Student: An arginine on a strand, with a leucine two places along and a helix nearby, marks this site on heat shock protein HslJ from Sinobacterium.

The target sequence, possibly a single domain, is: MKKILLAALIASTAACSQLNGVTDMMSSDSLVGKWDISSINNEAVNEDSKAYIEFGKDGKVHGNSSCNNFTGGFDIAKMGLDFGPIAGTRKLCDNAANLQETKLLQALPKVSDYGIEDGGLVLKDAEGNTLVKAQRQ

The starting nanobody is: EVQLVESGGGLVQTGGSLRLSCTASGSISIFDAMGWYRQVPGTQYELVAGIEDDGGTQYEDSVKGRFTISRDNAKNTLYLQMNSLKPEDTGMYYCAGLSYALAKMSWGQGTQVTVSS

Co-folded model of the target and the binder:
């Protein structure tokens, strides 16, 4: 009788601890800030790339493709990441910068999830394929 | 795939004028921006002039006031009017179009411009 009550209490505390770990993994504060883009569709960015993406606490995102600036909104509800419409300037640059920009701007609307590990950001599509990798600035 | 074909290049004396044309095999409205690049062999393409789908234009400093980019969507044609030509304007001129929908730059084969002193 007394030994059975002790086992039940231990099991209850273990379950509660597990839920807190999952909630911490979903904190929006880890995404906020500026990220230097290192690859797009598993291809390294250009050697002289200055491409970045910055997530604001206000749900706004902005960045640069190395050619044009872009802006939009983002939403991380329901354990995912969705970008709203992306707007930006449309000037021409050199060929390498233009091509990198097209790849980035095609990738961003496909994003539905993200992961952060050791200061590295990975943006993923709905199938879990990597679209963008970046490093915290 | 939209093909771009340049024409209107040639030999001209210093101070002369040329008008380059770039005719597309399809609608140029698919391009978010179009432009003219030039190249001295063995170098990168240099943007000479660009025009955005909203009509915004950009020019290399050395051609401002001498060159005018324009497009005619009904004719699917991009133009470069080149006035007051200098020997430094000599090069191969390429029409290009940037399409986010196609995820690429489309390039023509080029047209030679030679400005004699």
């Amino acid at each position: 009788m007394k030994k059975i009550l002790l086992a039940a209490l231990i099991a209850s505390t273990a379950a509660c601890s597990q839920l807190n770990g999952v909630t911490d993994m979903m904190s929006s504060d880890s995404l906020v800030g500026k990220w230097d883009i290192s690859s797009i569709n598993n291809e390294a960015v250009n050697e002289d790339s200055k491409a970045y993406i910055e997530f604001g606490k206000d749900g706004k995102v902005h960045g640069n493709s190395s050619c044009n600036n872009f802006t939009g909104g983002f939403d991380i509800a329901k354990m995912g990441l969705d970008f709203g419409p992306i707007a930006g300037t449309r000037k021409l640059c050199d060929n390498a910068a233009n091509l990198q920009e097209t790849k980035l701007l095609q990738a961003l609307p496909k994003v539905s999830d993200y992961g952060i590990e050791d200061g590295g950001l990975v943006l993923k599509d709905a199938e879990g394929n990597t679209l963008v990798k970046a490093q915290r600035q | 795939e939209v093909q771009l074909v340049e024409s209107g290049g040639g030999l001209v004396q210093t101070g002369g004028s040329l008008r380059l044309s770039c005719t597309a095999s399809g609608s140029i409205s698919i391009f978010d921006a179009m432009g003219w690049y030039r190249q001295v062999p063995g170098t990168q393409y240099e943007l000479v002039a660009g025009i955005e789908d909203d009509g915004g234009t950009q020019y290399e400093d050395s051609v401002k006031g001498r060159f005018t980019i324009s497009r005619d969507n009904a004719k699917n044609t991009l133009y470069l009017q080149m006035n007051s030509l200098k020997p430094e304007d000599t090069g191969m001129y390429y029409c290009a179009g940037l399409s986010y929908a196609l995820a690429k730059m489309s390039w023509g084969q080029g047209t030679q411009v030679t400005v004699s002193s």

How do they meet?

Tutor: The binder's Asp32 and Asp53 form salt bridges with that arginine, Arg90, while its Ala33, Leu47 and Leu98 surround target Leu92. CDR3 lies against the helix. Every structure and outcome here is computed from a predicted interface, not measured. Numbering runs sequentially along each chain, without an antibody scheme.

Student: Edited residues are always the binder's, and their contacts the target's. What about Asp32 to His with Met105 to Asn? In CDR1, Asp32 pairs with Arg90; in CDR3, Met105 rests on Asn98 and Leu99.

Tutor: This variant is far less likely to bind, by the model, and has no reliable placement. Removing a salt bridge and nonpolar packing together may cost too much.

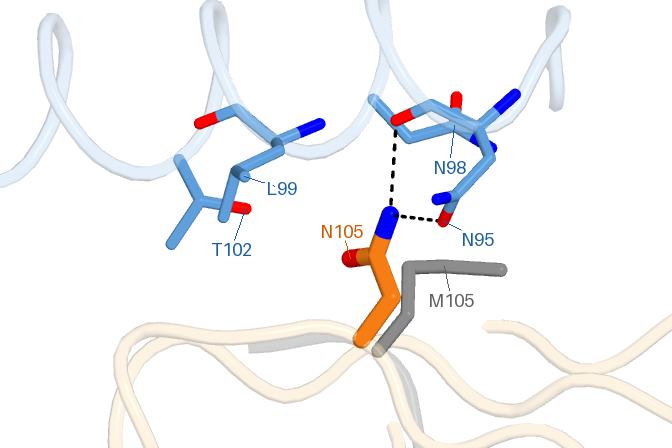
Met105 to Asn, old side chain gray and new orange, with target Asn95, Asn98, Leu99 and Thr102 in blue. Here and below, any dashes link polar atoms that lie close in one sampled model; the text counts only contacts that most of the models share.

Student: And Glu52 to Trp in CDR2, with Ala103 to Val in CDR3? The originals touch Arg90 and Gln106, respectively.

Tutor: The pair is predicted to improve binding and becomes the running best. Trp52 spans Arg90, Lys91 and Leu92, while Val103 meets Thr102 and Lys103. The added nonpolar surface probably outweighs some packing lost by binder Leu98 and Tyr100.

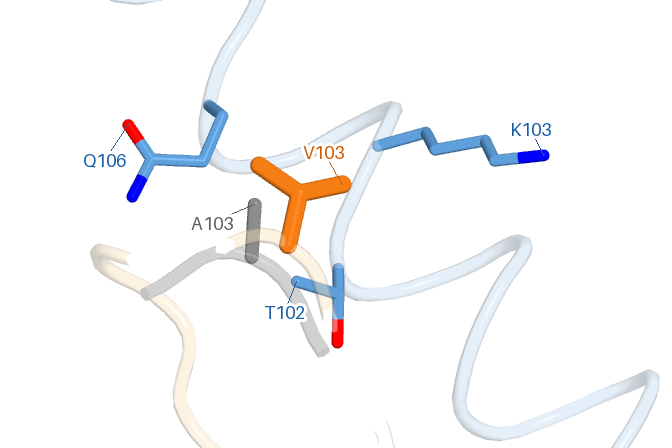
Ala103 to Val, with target Thr102, Lys103 and Gln106.

Student: Trp52 now covers that strand, and Asp53 pairs with Arg90. What of Trp52 to Leu with Asp53 to Trp?

Tutor: It underperforms badly in silico. Leu52 reaches only Arg90, which Trp53 merely grazes, and binder Asp54 loses its own salt bridge there. Poorer charge pairing is a likely cause.

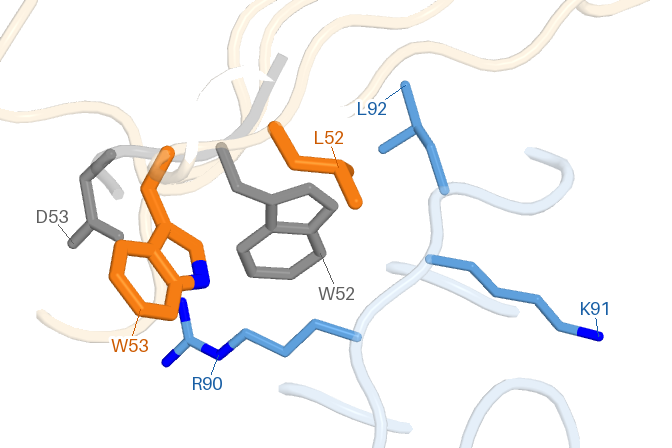
Trp52 to Leu and Asp53 to Trp, with target Arg90, Lys91 and Leu92.

Student: Ala33 to Glu with Tyr100 to Asn? Ala33 touches Leu92; Tyr100, in CDR3, touches Thr102 and hydrogen-bonds through its backbone to Gln106.

Tutor: Together they are predicted to be very harmful. No dependable complex emerges, perhaps because a charge sits poorly beside hydrophobic Leu92.

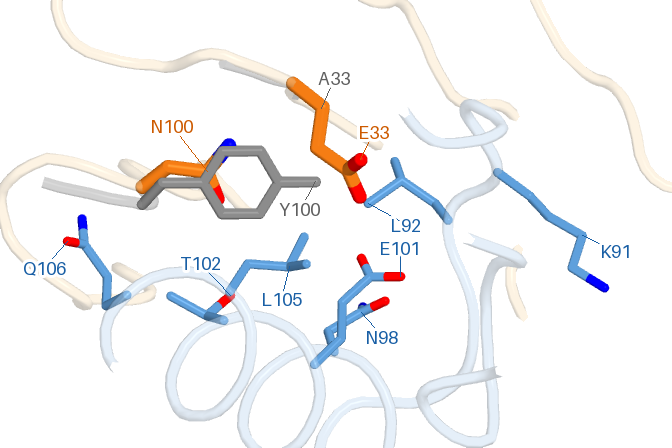
Ala33 to Glu and Tyr100 to Asn, overlaid on the earlier pose, with target Leu92, Thr102 and Gln106.

Student: In CDR3, Ala101 grazes Gln106, and Val103 meets Thr102 and Lys103. How do Ala101 to Tyr and Val103 to Leu fare?

Tutor: They are predicted to impair binding sharply. Tyr101 finds no lasting partner, and Leu103 trades Lys103 for Gln106. The extra bulk may fit this loop poorly.

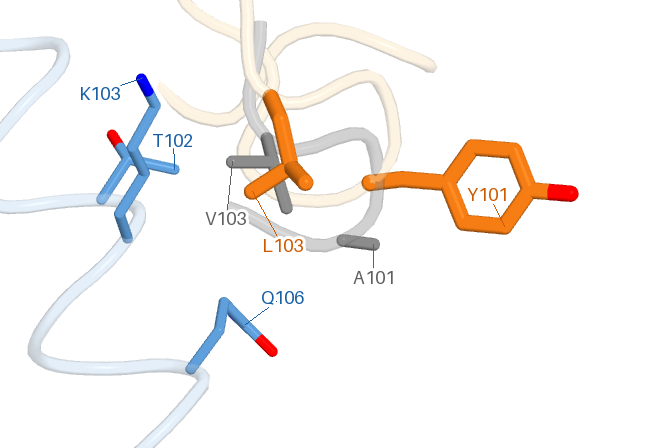
Ala101 to Tyr and Val103 to Leu, with target Thr102, Lys103 and Gln106.

Student: Suppose Tyr100 to Asn comes with Asp32 to Gln? Tyr100 contacts Thr102 and Gln106, and Asp32 now only brushes Arg90.

Tutor: That underperforms in silico. Asn100 keeps both contacts and hydrogen-bonds to Thr102, but Gln32 holds nothing steadily, and binder Leu98 leaves Leu92. The new bond may not repay the lost packing.

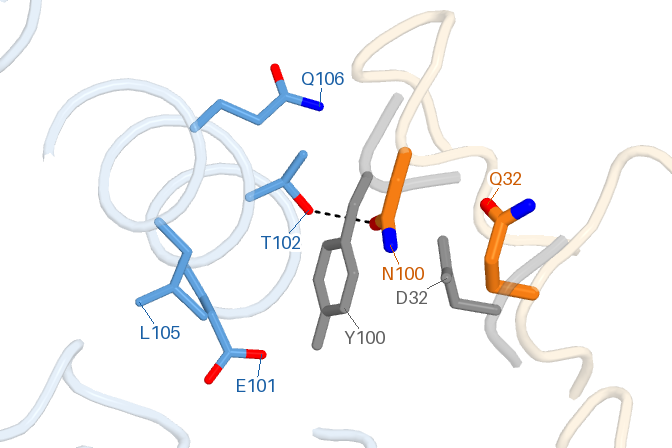
Tyr100 to Asn and Asp32 to Gln, with target Glu101, Thr102, Leu105 and Gln106.

Student: What about Gly56 to Gln and Gln58 to Asn, in CDR2? Gly56 has no stable contact; Gln58 touches Leu92 and hydrogen-bonds to its backbone.

Tutor: By the model, this variant is more likely to bind, so both edits carry forward. Gln56 reaches Arg90, and Asn58 keeps the backbone bond while resting against Lys91. Either edit could be improving the fit along the strand.

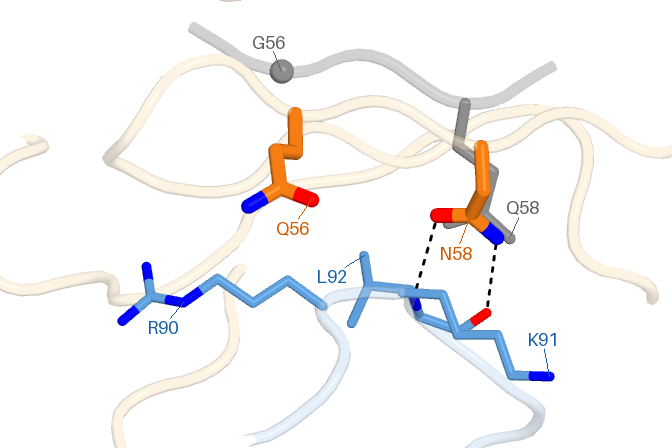
Gly56 to Gln and Gln58 to Asn, with target Arg90, Lys91 and Leu92.

Student: Then Gly50 to Leu with Gln56 to Trp? In CDR2, Gly50 skims Leu92 and Gln56 lies against Arg90.

Tutor: These are predicted to be strongly harmful, leaving no convincing arrangement. There may be no room for leucine so near Leu92.

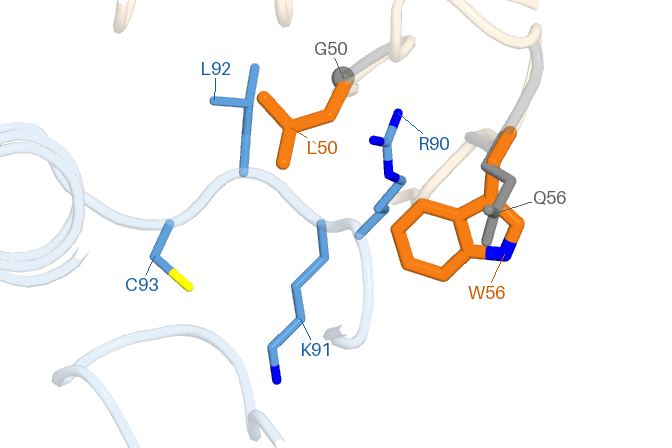
Gly50 to Leu and Gln56 to Trp, overlaid on the earlier pose, with target Arg90 through Cys93.

Student: Asn58 holds Lys91 and the Leu92 backbone, while Ala101 brushes Gln106. What follows from Asn58 to Glu and Ala101 to Pro?

Tutor: Binding becomes much less likely, by the model, and the placement is uncertain. Glutamate's side chain cannot donate a hydrogen bond, and proline may distort CDR3.

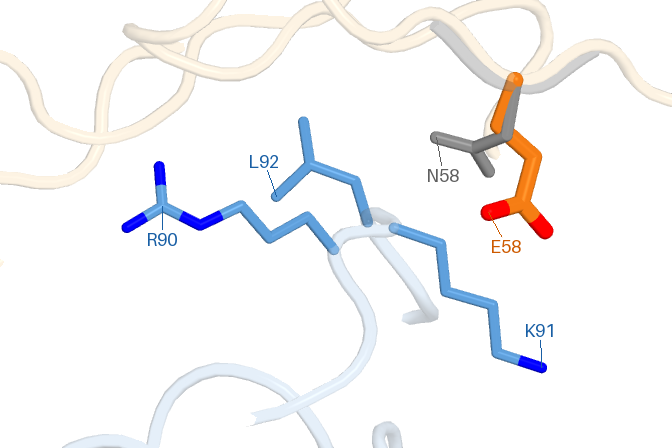
Asn58 to Glu, overlaid on the earlier pose, with target Arg90, Lys91 and Leu92.

Student: Trp52 to Glu with Met105 to Tyr? Trp52 covers Arg90 and Lys91, and Met105 touches Leu99.

Tutor: The variant heavily underperforms the running best in silico, with no trustworthy pose. Losing tryptophan's broad face plausibly hurts, and tyrosine may crowd the helix.

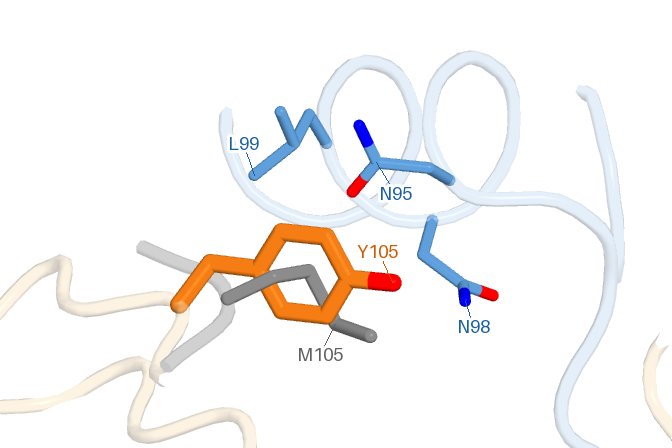
Met105 to Tyr, overlaid on the earlier pose, with target Asn95, Asn98 and Leu99.

Student: And Gly35 to Tyr with Leu98 to Asn? Gly35, in CDR1, grazes Leu92; Leu98, in CDR3, touches target Leu92 and Asn98.

Tutor: They are predicted to impair binding severely, and no clear docking results. Crowding and lost hydrophobic cover around Leu92 could both contribute.

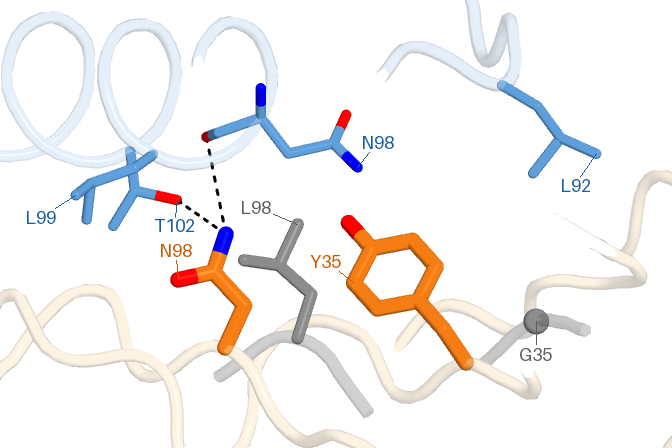
Gly35 to Tyr and Leu98 to Asn, with target Leu92, Asn98, Leu99 and Thr102.

Student: With Trp52 still on Arg90 and Lys91, and Met105 on Leu99, what about Trp52 to Asp and Met105 to Ala?

Tutor: The model makes this far less likely to bind. Asp52 touches only Arg90, binder Gln56 loses that arginine, and Ala105 scarcely reaches Asn95 and Leu99. Shrinking both side chains probably sacrifices too much packing.

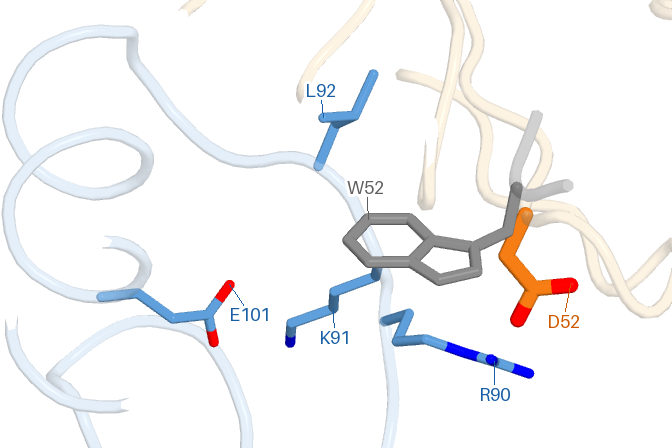
Trp52 to Asp, with target Arg90, Lys91, Leu92 and Glu101.

Student: Asp54 to Gly with Asn58 to Arg? In CDR2, Asp54 forms a salt bridge with Arg90, and Asn58 contacts Lys91 and Leu92.

Tutor: That is predicted to be very harmful, with no settled complex. Removing an acid and adding a base likely suits this positive strand poorly.

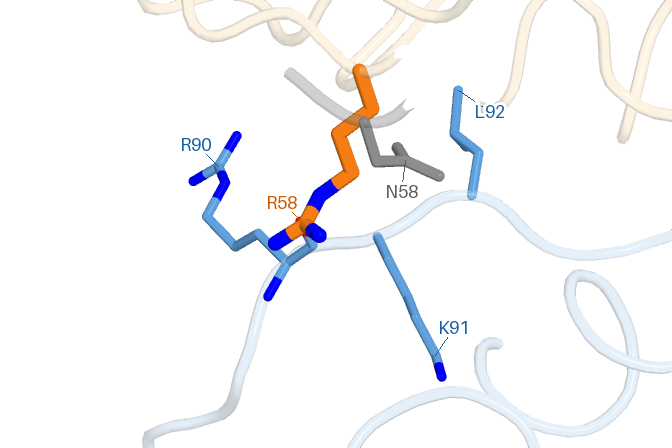
Asn58 to Arg, with target Arg90, Lys91 and Leu92.

Student: How about Leu98 to Tyr and Tyr100 to His? Leu98 touches target Leu92 and Asn98; Tyr100 contacts Thr102, Leu105 and Gln106.

Tutor: In silico, they underperform by a wide margin. Both new residues hydrogen-bond to Thr102, and Tyr98 also to the target's Asn98 backbone. However, they give up Leu92 and Leu105, and binder Met105 leaves Leu99. Polar bonds may not compensate here.

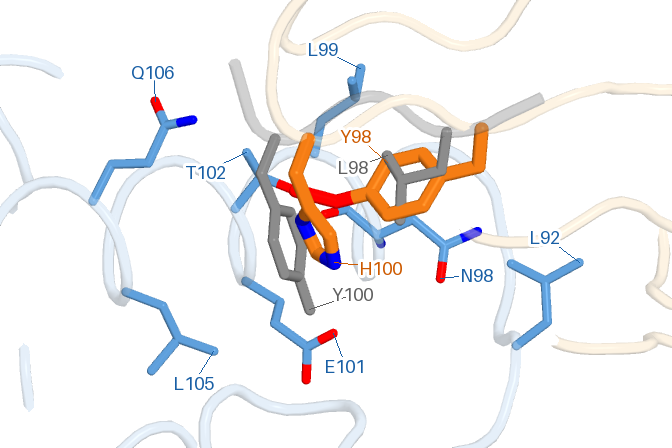
Leu98 to Tyr and Tyr100 to His, with target Leu92, Asn98, Thr102 and Leu105.

Student: Gly35 skims Leu92, whose backbone Asn58 hydrogen-bonds. What do Gly35 to Thr and Asn58 to Phe do?

Tutor: They are predicted to impair binding greatly, and the nanobody finds no reliable position. Phenylalanine's ring cannot supply that bond, and threonine may crowd Leu92.

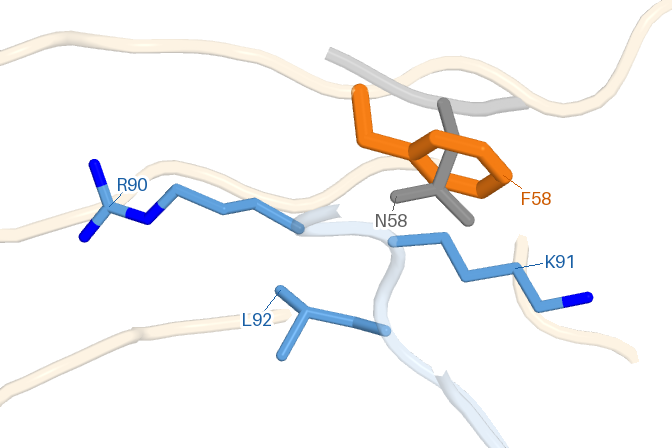
Asn58 to Phe, with target Arg90, Lys91 and Leu92.

Student: Leu98 to Met with Ser99 to Asp? Leu98 sits against target Leu92 and Asn98, and Ser99 lightly touches Thr102.

Tutor: This variant is less likely to bind, by the model. Met98 leaves Leu92 and lies against Asn98, Leu99 and Thr102, while Asp99 has no consistent partner. An unpaired charge may be part of the cost.

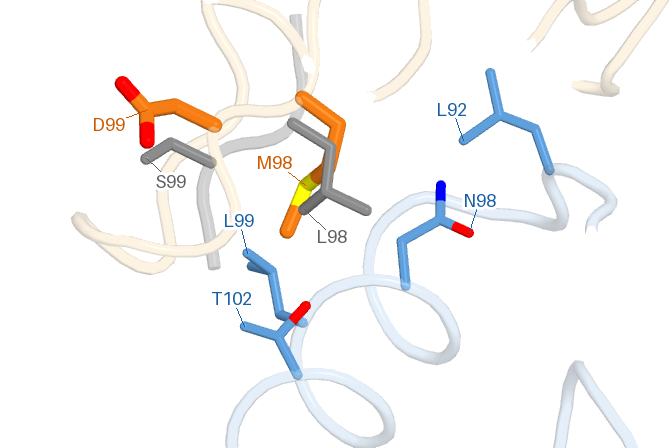
Leu98 to Met and Ser99 to Asp, with target Leu92, Asn98, Leu99 and Thr102.

Student: And Tyr100 to Arg with Met105 to Thr? Tyr100 contacts Thr102, Leu105 and Gln106, and Met105 rests on Leu99.

Tutor: It outperforms the running best in silico and replaces it. Arg100 keeps Thr102 and Gln106 and forms a salt bridge with Glu101; Thr105 hydrogen-bonds to Asn95. Binder Tyr37 takes over Leu92 packing from Ala33 and Leu98. The new polar pairings probably outweigh Arg100's closeness to the like-charged Arg90.

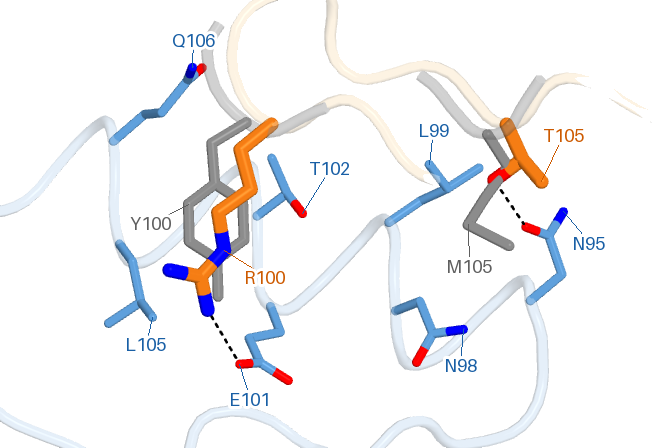
Tyr100 to Arg and Met105 to Thr, with target Asn95, Leu99, Glu101, Thr102 and Gln106.

Student: Which design is best overall?

Tutor: That one, which is far more likely to bind than the start, by the model. It carries Glu52 to Trp, Gly56 to Gln, Gln58 to Asn, Tyr100 to Arg, Ala103 to Val and Met105 to Thr.

Its sequence is: EVQLVESGGGLVQTGGSLRLSCTASGSISIFDAMGWYRQVPGTQYELVAGIWDDGQTNYEDSVKGRFTISRDNAKNTLYLQMNSLKPEDTGMYYCAGLSRALVKTSWGQGTQVTVSS

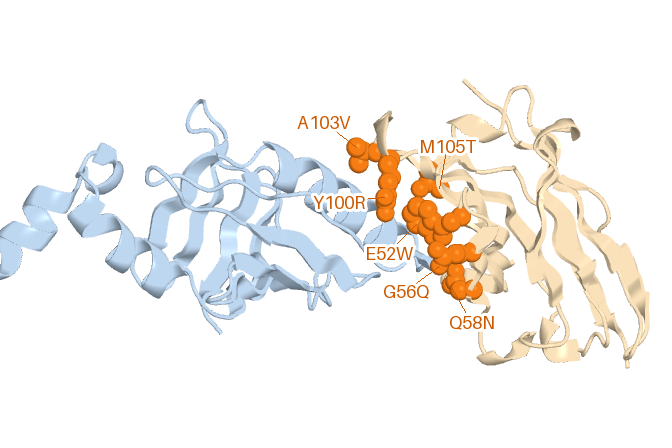
The whole final complex, target pale blue and binder pale orange, with side chains changed from the start as orange spheres.

Student: So what does this target want from a binder?

Tutor: The edits come in pairs, so individual roles are inferred. Along the target's strand, the predictions favor a broad aromatic at binder position 52 over Arg90 and Lys91, acids at 53 and 54 for Arg90, and a short amide at 58 for the Leu92 backbone. Framework Tyr37 and Leu47 cover Leu92, and Tyr37 also hydrogen-bonds to target Cys93 and Asn98.

Along the helix, they favor leucine at binder position 98 against Asn98, a long positive side chain at 100 for Glu101, and compact valine at 103 against Thr102 and Lys103. A small hydroxyl-bearing residue at 105 joins framework Trp107 at target Asn95.

They disfavor variants that enlarge the binder's Gly35 or Gly50, put a charge at 33, shrink Trp52, remove the CDR2 acids, or replace the amide at 58 with a charged or aromatic group.